# Editing a minibinder against a HEPN domain-containing protein

The target is a HEPN domain-containing protein from Oscillatoriophycideae.

Target sequence: MTFNWEDYLTLATELFGESSTSSIQEARFRSAISRAYYAAFNQARIFLESRDKVIIPSVNVHKYVISQFQTSLDNRRHKIGNCLLVLRVYRNQADYDPDIIIKNETCQEALVLARRIILSLDNL

Starting binder sequence: SEEDKEMLKLALLVVRILLRRYRNNPEAKKMFRELKREIERAIATGDFNIEEIREKMAENFETGREVYGDDDDDDDD

This is the structural model for those sequences.
Amino acid sequence: MTFNWEDYLTLATELFGESSTSSIQEARFRSAISRAYYAAFNQARIFLESRDKVIIPSVNVHKYVISQFQTSLDNRRHKIGNCLLVLRVYRNQADYDPDIIIKNETCQEALVLARRIILSLDNL
Amino acid sequence: SEEDKEMLKLALLVVRILLRRYRNNPEAKKMFRELKREIERAIATGDFNIEEIREKMAENFETGREVYGDDDDDDDD
Repeated sequence: MTFNWEDYLTLATELFGESSTSSIQEARFRSAISRAYYAAFNQARIFLESRDKVIIPSVNVHKYVISQFQTSLDNRRHKIGNCLLVLRVYRNQADYDPDIIIKNETCQEALVLARRIILSLDNL
Repeated sequence: SEEDKEMLKLALLVVRILLRRYRNNPEAKKMFRELKREIERAIATGDFNIEEIREKMAENFETGREVYGDDDDDDDD
């Protein structure tokens, strides 16, 4: 059975959608951002492997995947690359930066970016 | 168009990220500051060629990676 990476986006949406003043609310936002990124990233990686027949290197995988889209002359692919780059910055903040406060608005933007990436990939 | 304006706003965010990434490299900073200025002028005036901006974005990103790049890939994820 193959894991469906879009289930990470479903999980991210559920983490965001629980409205509360929970003591772990920021952890929920950070987790949602992280899962949203991985959903979009893995769908983009699968697209390159299956549709473009690209061999993904074993190191610097995230950088490579993003660059394949961002350096494209196709406007649609270029936009996906830019969205992935911004979403990755949000994920790096969420996963590794304890001194930044992650707000509701940032988490919502991350979810929008992830949904946009996945929908755009499906329409290529 | 509306799509073009959205693309310019996203491009500006990307360039700000790249300026931060290369903050310790004067040559890279100069390149991305010029790109930032061009995007800001395009947003302010509405007079721009989106294909030209996209091509500069792709070219400057590639130059950043190939010529100036410290690989700042934190792929422990």

All structures and changes in binding described here are computed predictions, not measurements.

## The acidic tail and helix 1

Trial 1 makes Asp76→Asn in the binder's acidic tail. The starting design, our first baseline, has no reliable placement on the target, so Asp76 has no known partner. The predicted outcome is no real change in binding. The placement stays uncertain after this one charge is removed, and the edit is not kept.

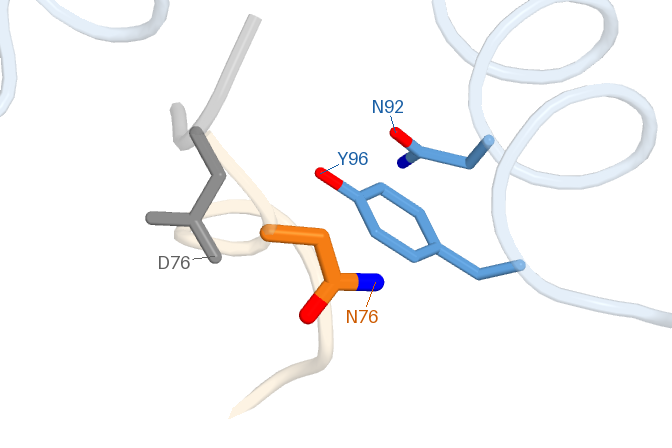
Asp76→Asn near target Asn92 and Tyr96, with the old binder laid onto the new pose; in close-ups the old side chain is gray, the new one orange and the target's residues blue. In every panel, a dashed line is a polar contact in that particular model; a bond that most other predictions lack is treated as absent in the text.

Trial 2 combines Val14→Ile + Ala58→Val + Asp74→Phe, in helix 1, helix 3 and the tail, none with assignable contacts. Swap these in and the design ends up a weaker binder in the prediction. The added hydrophobic bulk yields no settled pose, and the three effects cannot be separated.

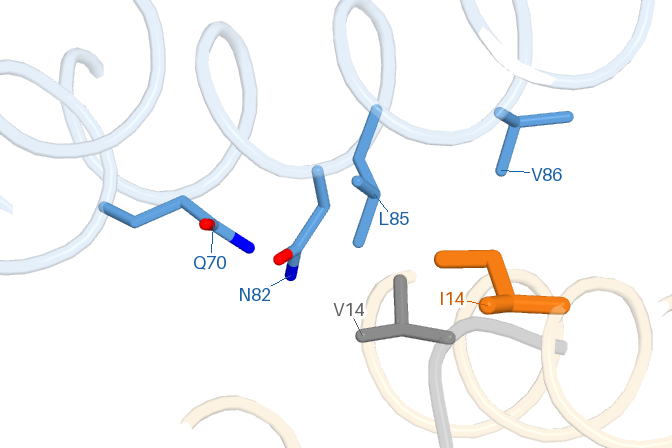
Val14→Ile, with target Gln70, Asn82, Leu85 and Val86.

Trial 3 is Leu10→Tyr in helix 1, where the leucine's partners are likewise unknown. The binder with this edit should bind less avidly than the baseline. A larger, more polar ring may fit poorly here, but no dependable structure supports that guess.

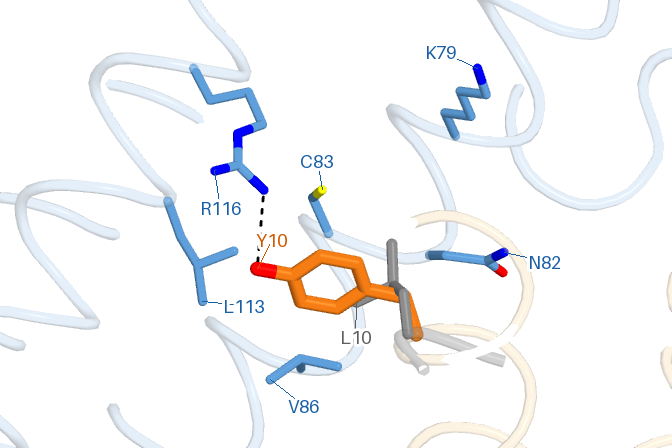
Leu10→Tyr, with target residues including Lys79, Asn82, Cys83 and Val86.

## Helix 3 and its neighbouring segments

Trial 4 makes Met57→Leu in helix 3, again without known contacts. Introducing it leaves the predicted affinity about unchanged. Leucine is a similarly sized, helix-friendly substitute, but docking remains unresolved and Met57 stays.

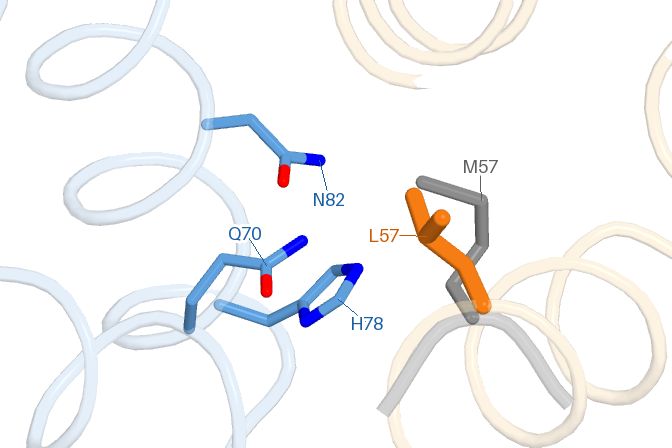
Met57→Leu, with target Gln70, His78 and Asn82.

Trial 5 pairs Glu6→Met + Arg65→Leu, replacing charged residues of helices 1 and 3 that have no established partners. In this variant, modelled recognition of the target is poorer. It has no trustworthy pose to show why.

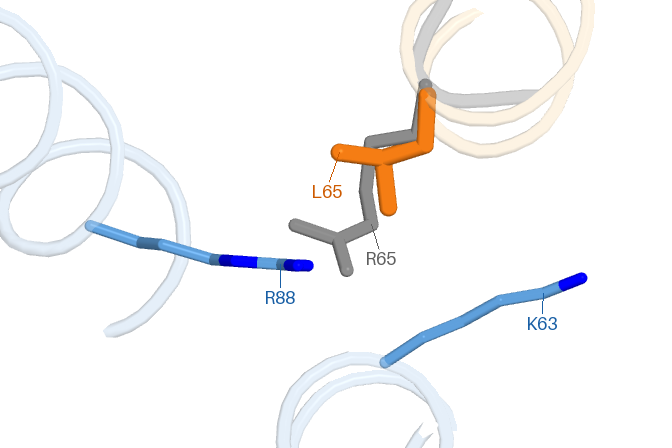
Arg65→Leu near target Lys63 and Arg88, with the old binder laid onto the new pose.

Trial 6 returns to three positions whose contacts are still undefined, with Val14→Tyr + Ala58→Glu + Asp74→Tyr. Put simply, the set is predicted to make the binder stick less tightly. As in trial 2, an aromatic ring replaces a tail charge, but the other edits and the uncertain docking prevent blaming it.

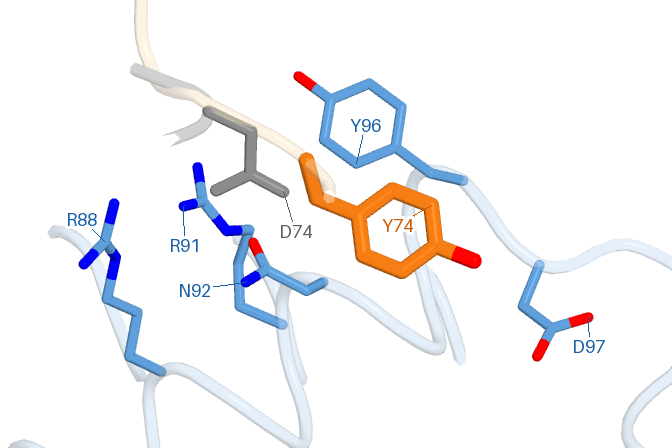
Asp74→Tyr, with target Arg88, Arg91, Asn92, Tyr96 and Asp97.

Trial 7 tries Met57→Ile, with the methionine's partners still unknown. The computed outcome is a loss of binding, again without a settled pose. Isoleucine branches next to the backbone and suits helices less well than methionine or leucine, which may explain the difference from trial 4.

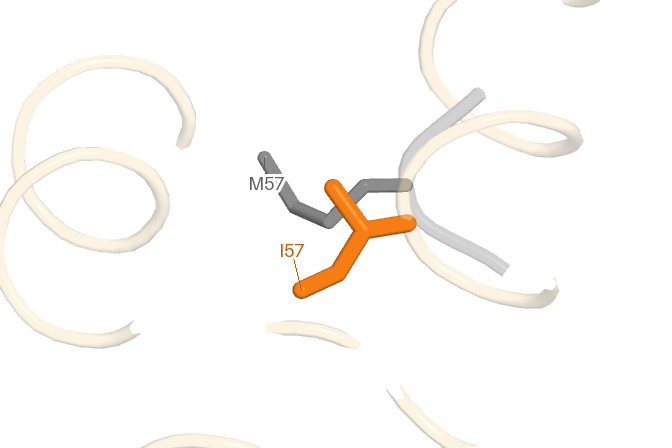
Met57→Ile, with the old binder laid onto the new pose and no target residue close enough to draw.

Trial 8 combines Leu13→Ile + Val14→Ile in helix 1 with Glu62→Pro in helix 3, all lacking assignable contacts. With these swapped in, the design ends up a weaker predicted binder. Its placement is unclear. Proline cannot donate a backbone hydrogen bond and could disrupt helix 3, though it is not tested alone.

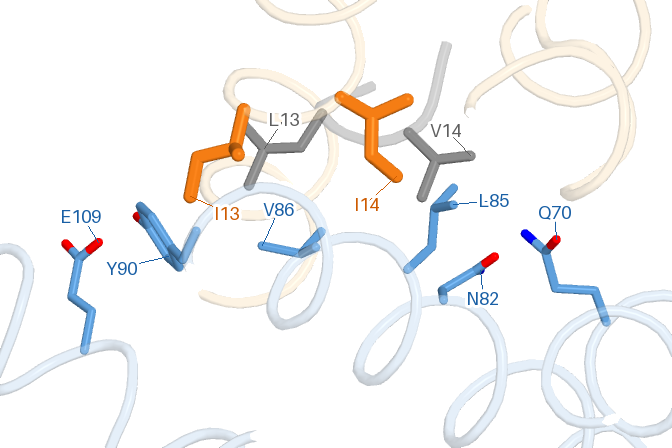
Val14→Ile and Leu13→Ile, with target residues including Asn82, Leu85, Val86 and Tyr90.

Trial 9 makes Ala58→Arg, replacing a small helix 3 residue with no known partner. This binder should bind more avidly than the baseline. The complex now has a credible pose, in which Arg58 lies against target Thr71 and Leu73 and hydrogen-bonds to the backbone of target Ser72. Arginine probably suits this target loop because its long stem can pack while its tip donates hydrogen bonds, a combination that alanine, valine and glutamate lack. The variant becomes the baseline.

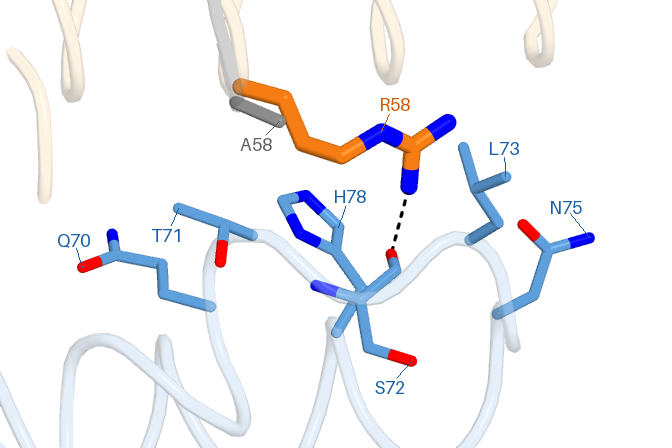
Ala58→Arg, with target Gln70, Thr71, Ser72, Leu73, Asn75 and His78.

Trial 10 makes Arg58→Glu + Asn60→Asp + Phe61→Leu, all in helix 3. Arg58 holds the loop contacts just described, Asn60 has no consistent partner, and Phe61 rests on target Ser67 and Gln70. Introducing the three decreases predicted affinity. The pose becomes unreliable again. Losing the arginine's hydrogen bond is a plausible cause, but losing the aromatic ring or adding negative charge could also matter.

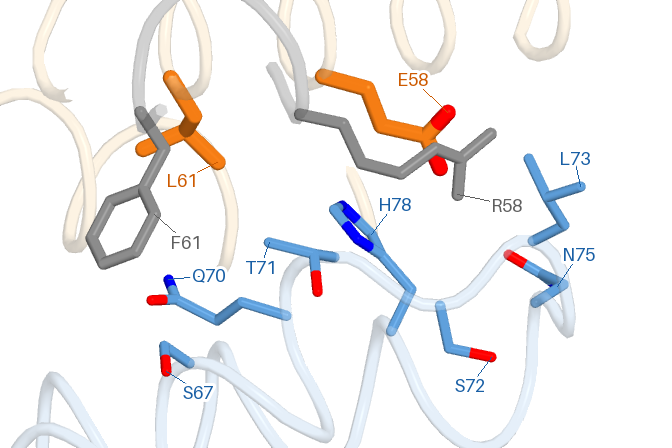
Arg58→Glu and Phe61→Leu, with target residues including Ser67, Gln70, Thr71, Ser72 and Leu73.

## Across the helices and the tail

Trial 11 pairs Arg65→Trp + Asp76→Phe. Arg65, in helix 3, only grazes target Ser67. Asp76 forms a salt bridge with target Arg91 and both hydrogen-bonds to and packs against target Tyr96. Predicted recognition is poorer in this variant, and its placement is no longer dependable. Phenylalanine cannot replace the aspartate's polar bonds, and tryptophan may be too bulky, but neither is isolated.

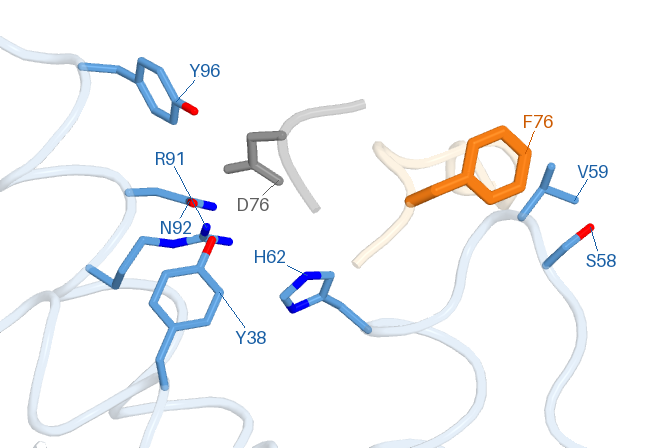
Asp76→Phe near target residues including Tyr38, Arg91 and Tyr96, with the variant laid onto the earlier design's pose.

Trial 12 makes Met7→Arg + Glu55→Tyr. Met7, in helix 1, leans on target His78, while Glu55, in helix 3, makes no lasting target contact. The pair is expected to make the binder stick less tightly. No reliable pose survives. A positive charge may be unwelcome so near target Lys79, although the tyrosine could share responsibility.

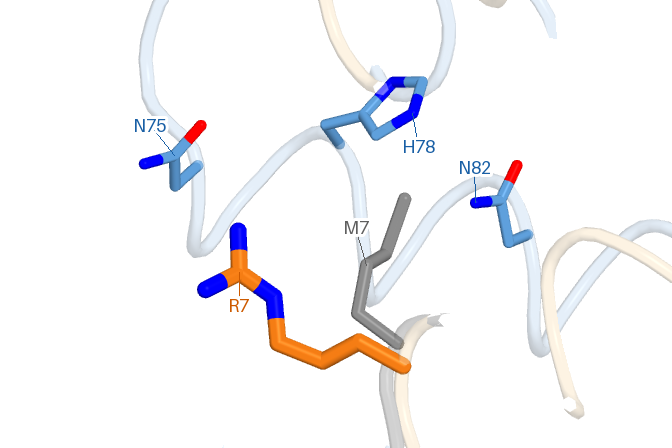
Met7→Arg, with target Asn75, His78 and Asn82.

Trial 13 combines Ala28→Leu + Met57→Leu + Phe61→Ile. Ala28, in helix 2, has no regular target partner, Met57 brushes target His78 and Asn82, and Phe61 lies on target Ser67 and Gln70. The predicted outcome is a loss of binding, with docking once more uncertain. Met57→Leu was neutral earlier, albeit in an unsettled design. Both variants lacking Phe61 fare worse, which suggests, without proving, that its broad ring matters.

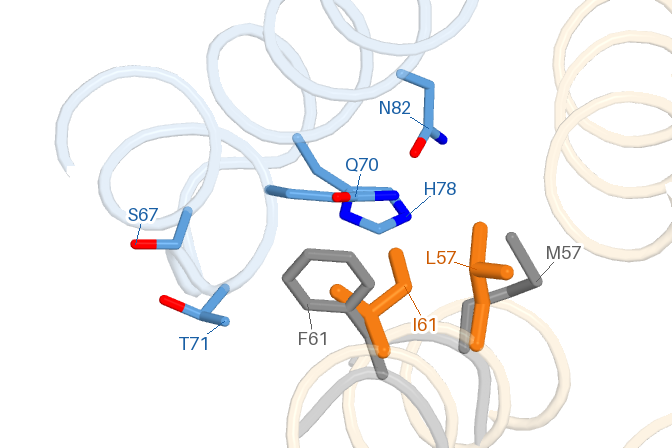
Phe61→Ile and Met57→Leu near target Ser67, Gln70, Thr71, His78 and Asn82, with the variant laid onto the earlier design's pose.

Trial 14 pairs Met7→Glu + Glu62→Arg. Met7 packs against target His78, and Glu62 makes only glancing contact with target Thr71. Swap these in and the design ends up a much stronger binder in the prediction. Glu7 now packs against target Lys79, and Arg62 hydrogen-bonds to the backbone of target Thr71. The likely logic is an acid beside a basic patch and a second hydrogen-bond donor near the target loop, though the credit cannot be divided.

The wider interface shifts too. Binder Ile17 gains packing on target Leu85, while binder Asp70 loses its packing and salt bridge with target Lys63, and binder Asp73 loses a backbone hydrogen bond to target Arg88. Binder Arg21 and Arg54 come close to the like charges of target Arg88 and Lys79, respectively. Both edits are carried forward.

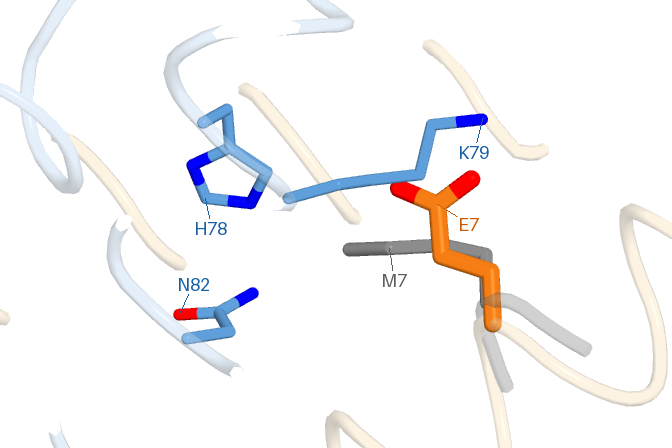
Met7→Glu, with target His78, Lys79 and Asn82.

Trial 15 combines Val15→Ala + Arg65→Tyr + Asp76→Asn. Val15, in helix 1, has no steady target partner. In this baseline, Arg65 hydrogen-bonds to target Ser67, and Asp76 forms salt bridges with target Arg88 and Arg91. The variant should bind more avidly than the baseline.

Ala15 also makes no lasting contact, Tyr65 packs against target Lys63, and Asn76 just brushes target Tyr96. Binder Phe61 gains packing on target Ser67, Thr71 and Leu85. Better seating of helix 3 may outweigh the lost salt bridges, but no single edit can be credited. Sets containing leucine or tryptophan at position 65 fared worse, so this is no general case for hydrophobic bulk there. All three edits join the baseline.

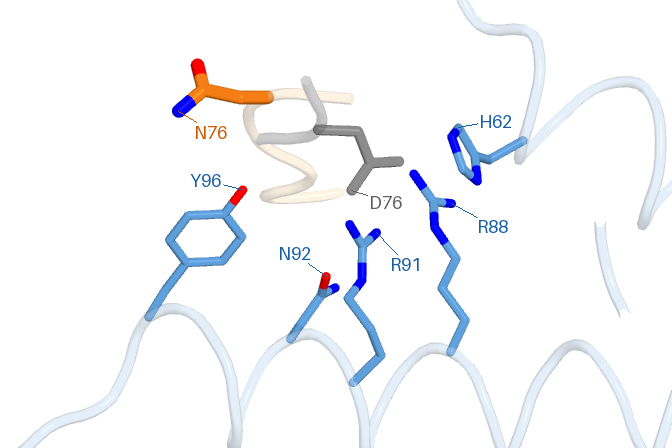
Asp76→Asn, with target His62, Arg88, Arg91, Asn92 and Tyr96.

## The helical bundle and the edge of the interface

Trial 16 makes Glu27→Arg in helix 2, where the glutamate has no consistent target contact. Introducing it leaves computed affinity essentially unchanged. Arg27 finds no partner either, probably explaining why the charge reversal is tolerated. Binder Asp75 and Asn76 pick up packing on target Arg88 and Tyr96, respectively, without evident benefit. The edit is not kept.

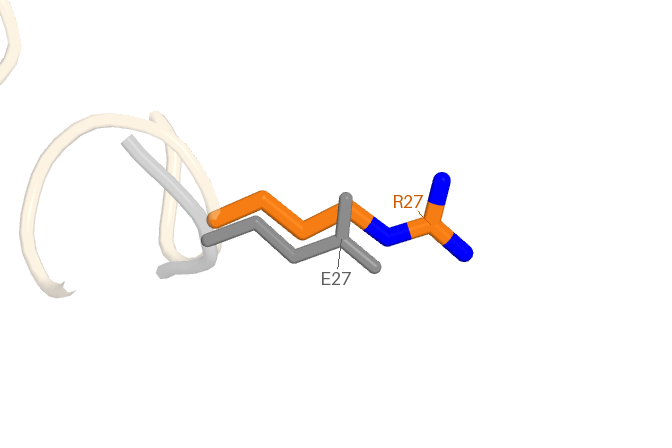
Glu27→Arg, with no target residue close enough to draw.

Trial 17 is Arg54→Asn in helix 3. Arg54 packs against target Asn75 and His78 and sits near the like charge of target Lys79. In this variant, predicted recognition is poorer. Asn54 reaches only His78, and although binder Asn76 gains packing on target Tyr96, nearby contacts disappear. Binder Glu51 loses its hydrogen bond to target Asn75, and binder Arg58 loses packing on target Ser72 and a hydrogen bond to the backbone of target Leu73. The long arginine seems to support this network, which is apparently worth some charge repulsion. Arg54 stays.

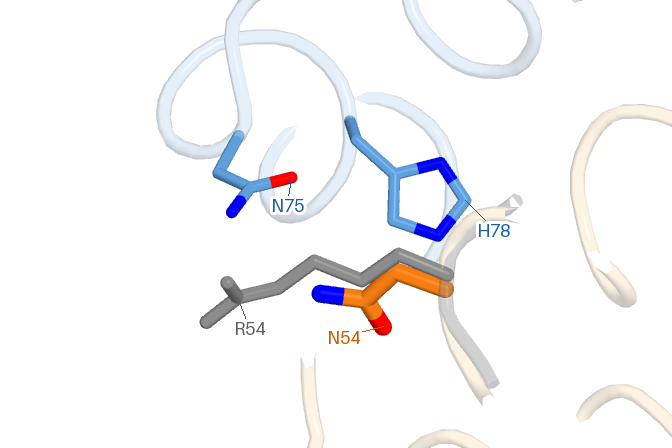
Arg54→Asn, with target Asn75 and His78.

Trial 18 makes Arg16→Lys at a helix 1 position with no stable target contact. The binder is predicted to stick about as before. Lysine keeps the charge and also has no regular target partner, so there is probably little to change. The baseline stands.

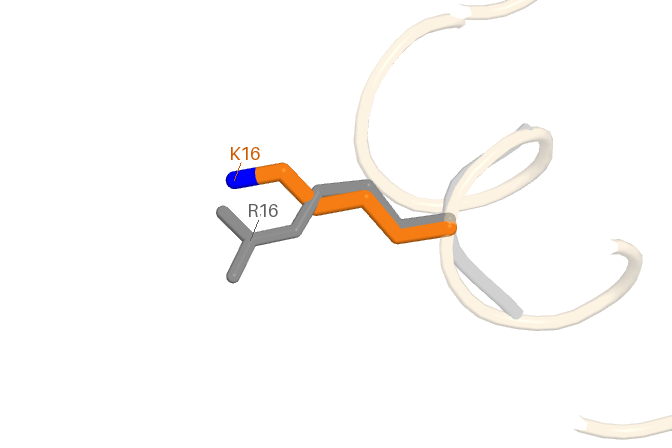
Arg16→Lys, with no target residue close enough to draw.

Trial 19 makes Glu7→Leu, replacing the helix 1 residue that packs against target Lys79. The modelled outcome is a loss of binding. Leu7 still packs on Lys79, binder Arg54 is no longer close to that lysine, and binder Asp74 gains a backbone hydrogen bond to target Arg88. These contacts do not explain the loss. The glutamate's negative charge probably helps near Lys79 even without a defined salt bridge, which also fits the results with methionine and arginine here. Glu7 stays.

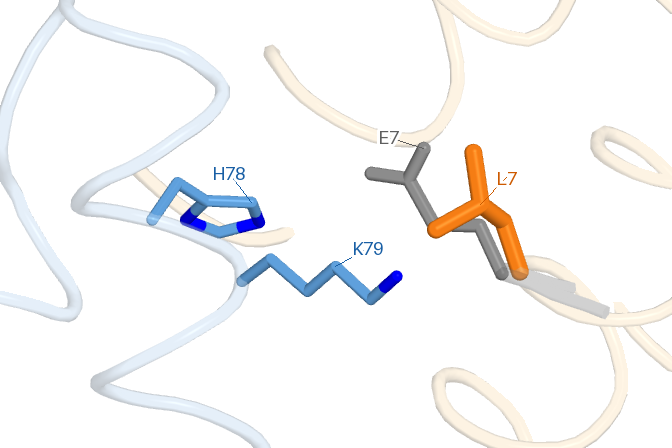
Glu7→Leu, with target His78 and Lys79.

## The complete interface

The best design is the trial 15 variant, carrying Met7→Glu + Val15→Ala + Ala58→Arg + Glu62→Arg + Arg65→Tyr + Asp76→Asn. It has a confidently modelled interface and is predicted to bind far better than the start.

Final binder sequence: SEEDKEELKLALLVARILLRRYRNNPEAKKMFRELKREIERAIATGDFNIEEIREKMRENFRTGYEVYGDDDDDDND

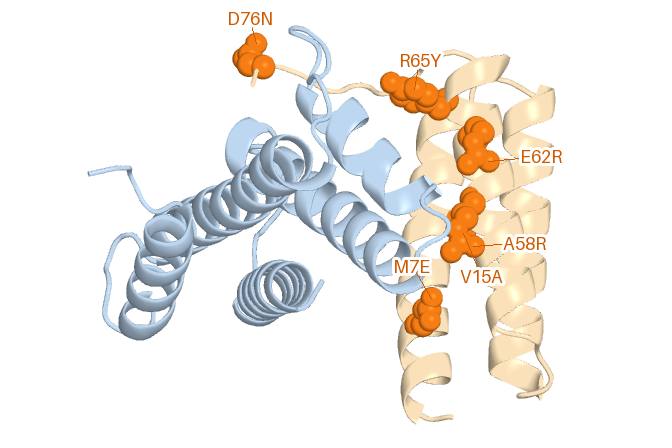
The whole final complex, with the target pale blue, the binder pale orange and the side chains that differ from the start as orange spheres.

The predictions favor long, hydrogen-bond-donating side chains on binder helix 3, facing the target's Thr71 to His78 stretch. Binder Arg58 bonds to the backbone of target Ser72 and Leu73 and to target Asn75, while binder Arg62 bonds to the backbone of target Thr71. Binder Arg54 packs on target Asn75 and His78, and binder Glu51 hydrogen-bonds to that same asparagine. Single edits support Arg58 and Arg54, whereas Arg62 arrives only in a pair. Further along, the favored design has aromatic rings, with Phe61 against target Ser67, Gln70, Thr71 and Leu85, and Tyr65 against target Lys63.

On binder helix 1, the predictions favor an acid at position 7 beside target Lys79, followed by an aliphatic face. Binder Leu10, Leu13, Val14 and Ile17 together cover target Asn82, Cys83, Leu85, Val86 and Val89. Alternatives on this face were tried only before the pose settled, so its exact size preferences remain uncertain.

The favored tail is acidic. Binder Asp70 pairs with target Lys63 in the final model, binder Asp74 with target Arg88 and Arg91, and binder Asp77 with target Arg91, besides hydrogen-bonding to target Tyr38. Binder position 76 can do without its charge, and positions 16 and 27 tolerate the substitutions tried.

The predictions argue against shortening binder Arg54 or Arg58, replacing Glu7 with a hydrophobic residue, and introducing tyrosine at position 10 or isoleucine at 57. More tentatively, since these edits come only in combinations, they disfavor a positive charge at position 7, losing the Phe61 ring, proline in helix 3, and aromatic residues in place of the tail's aspartates.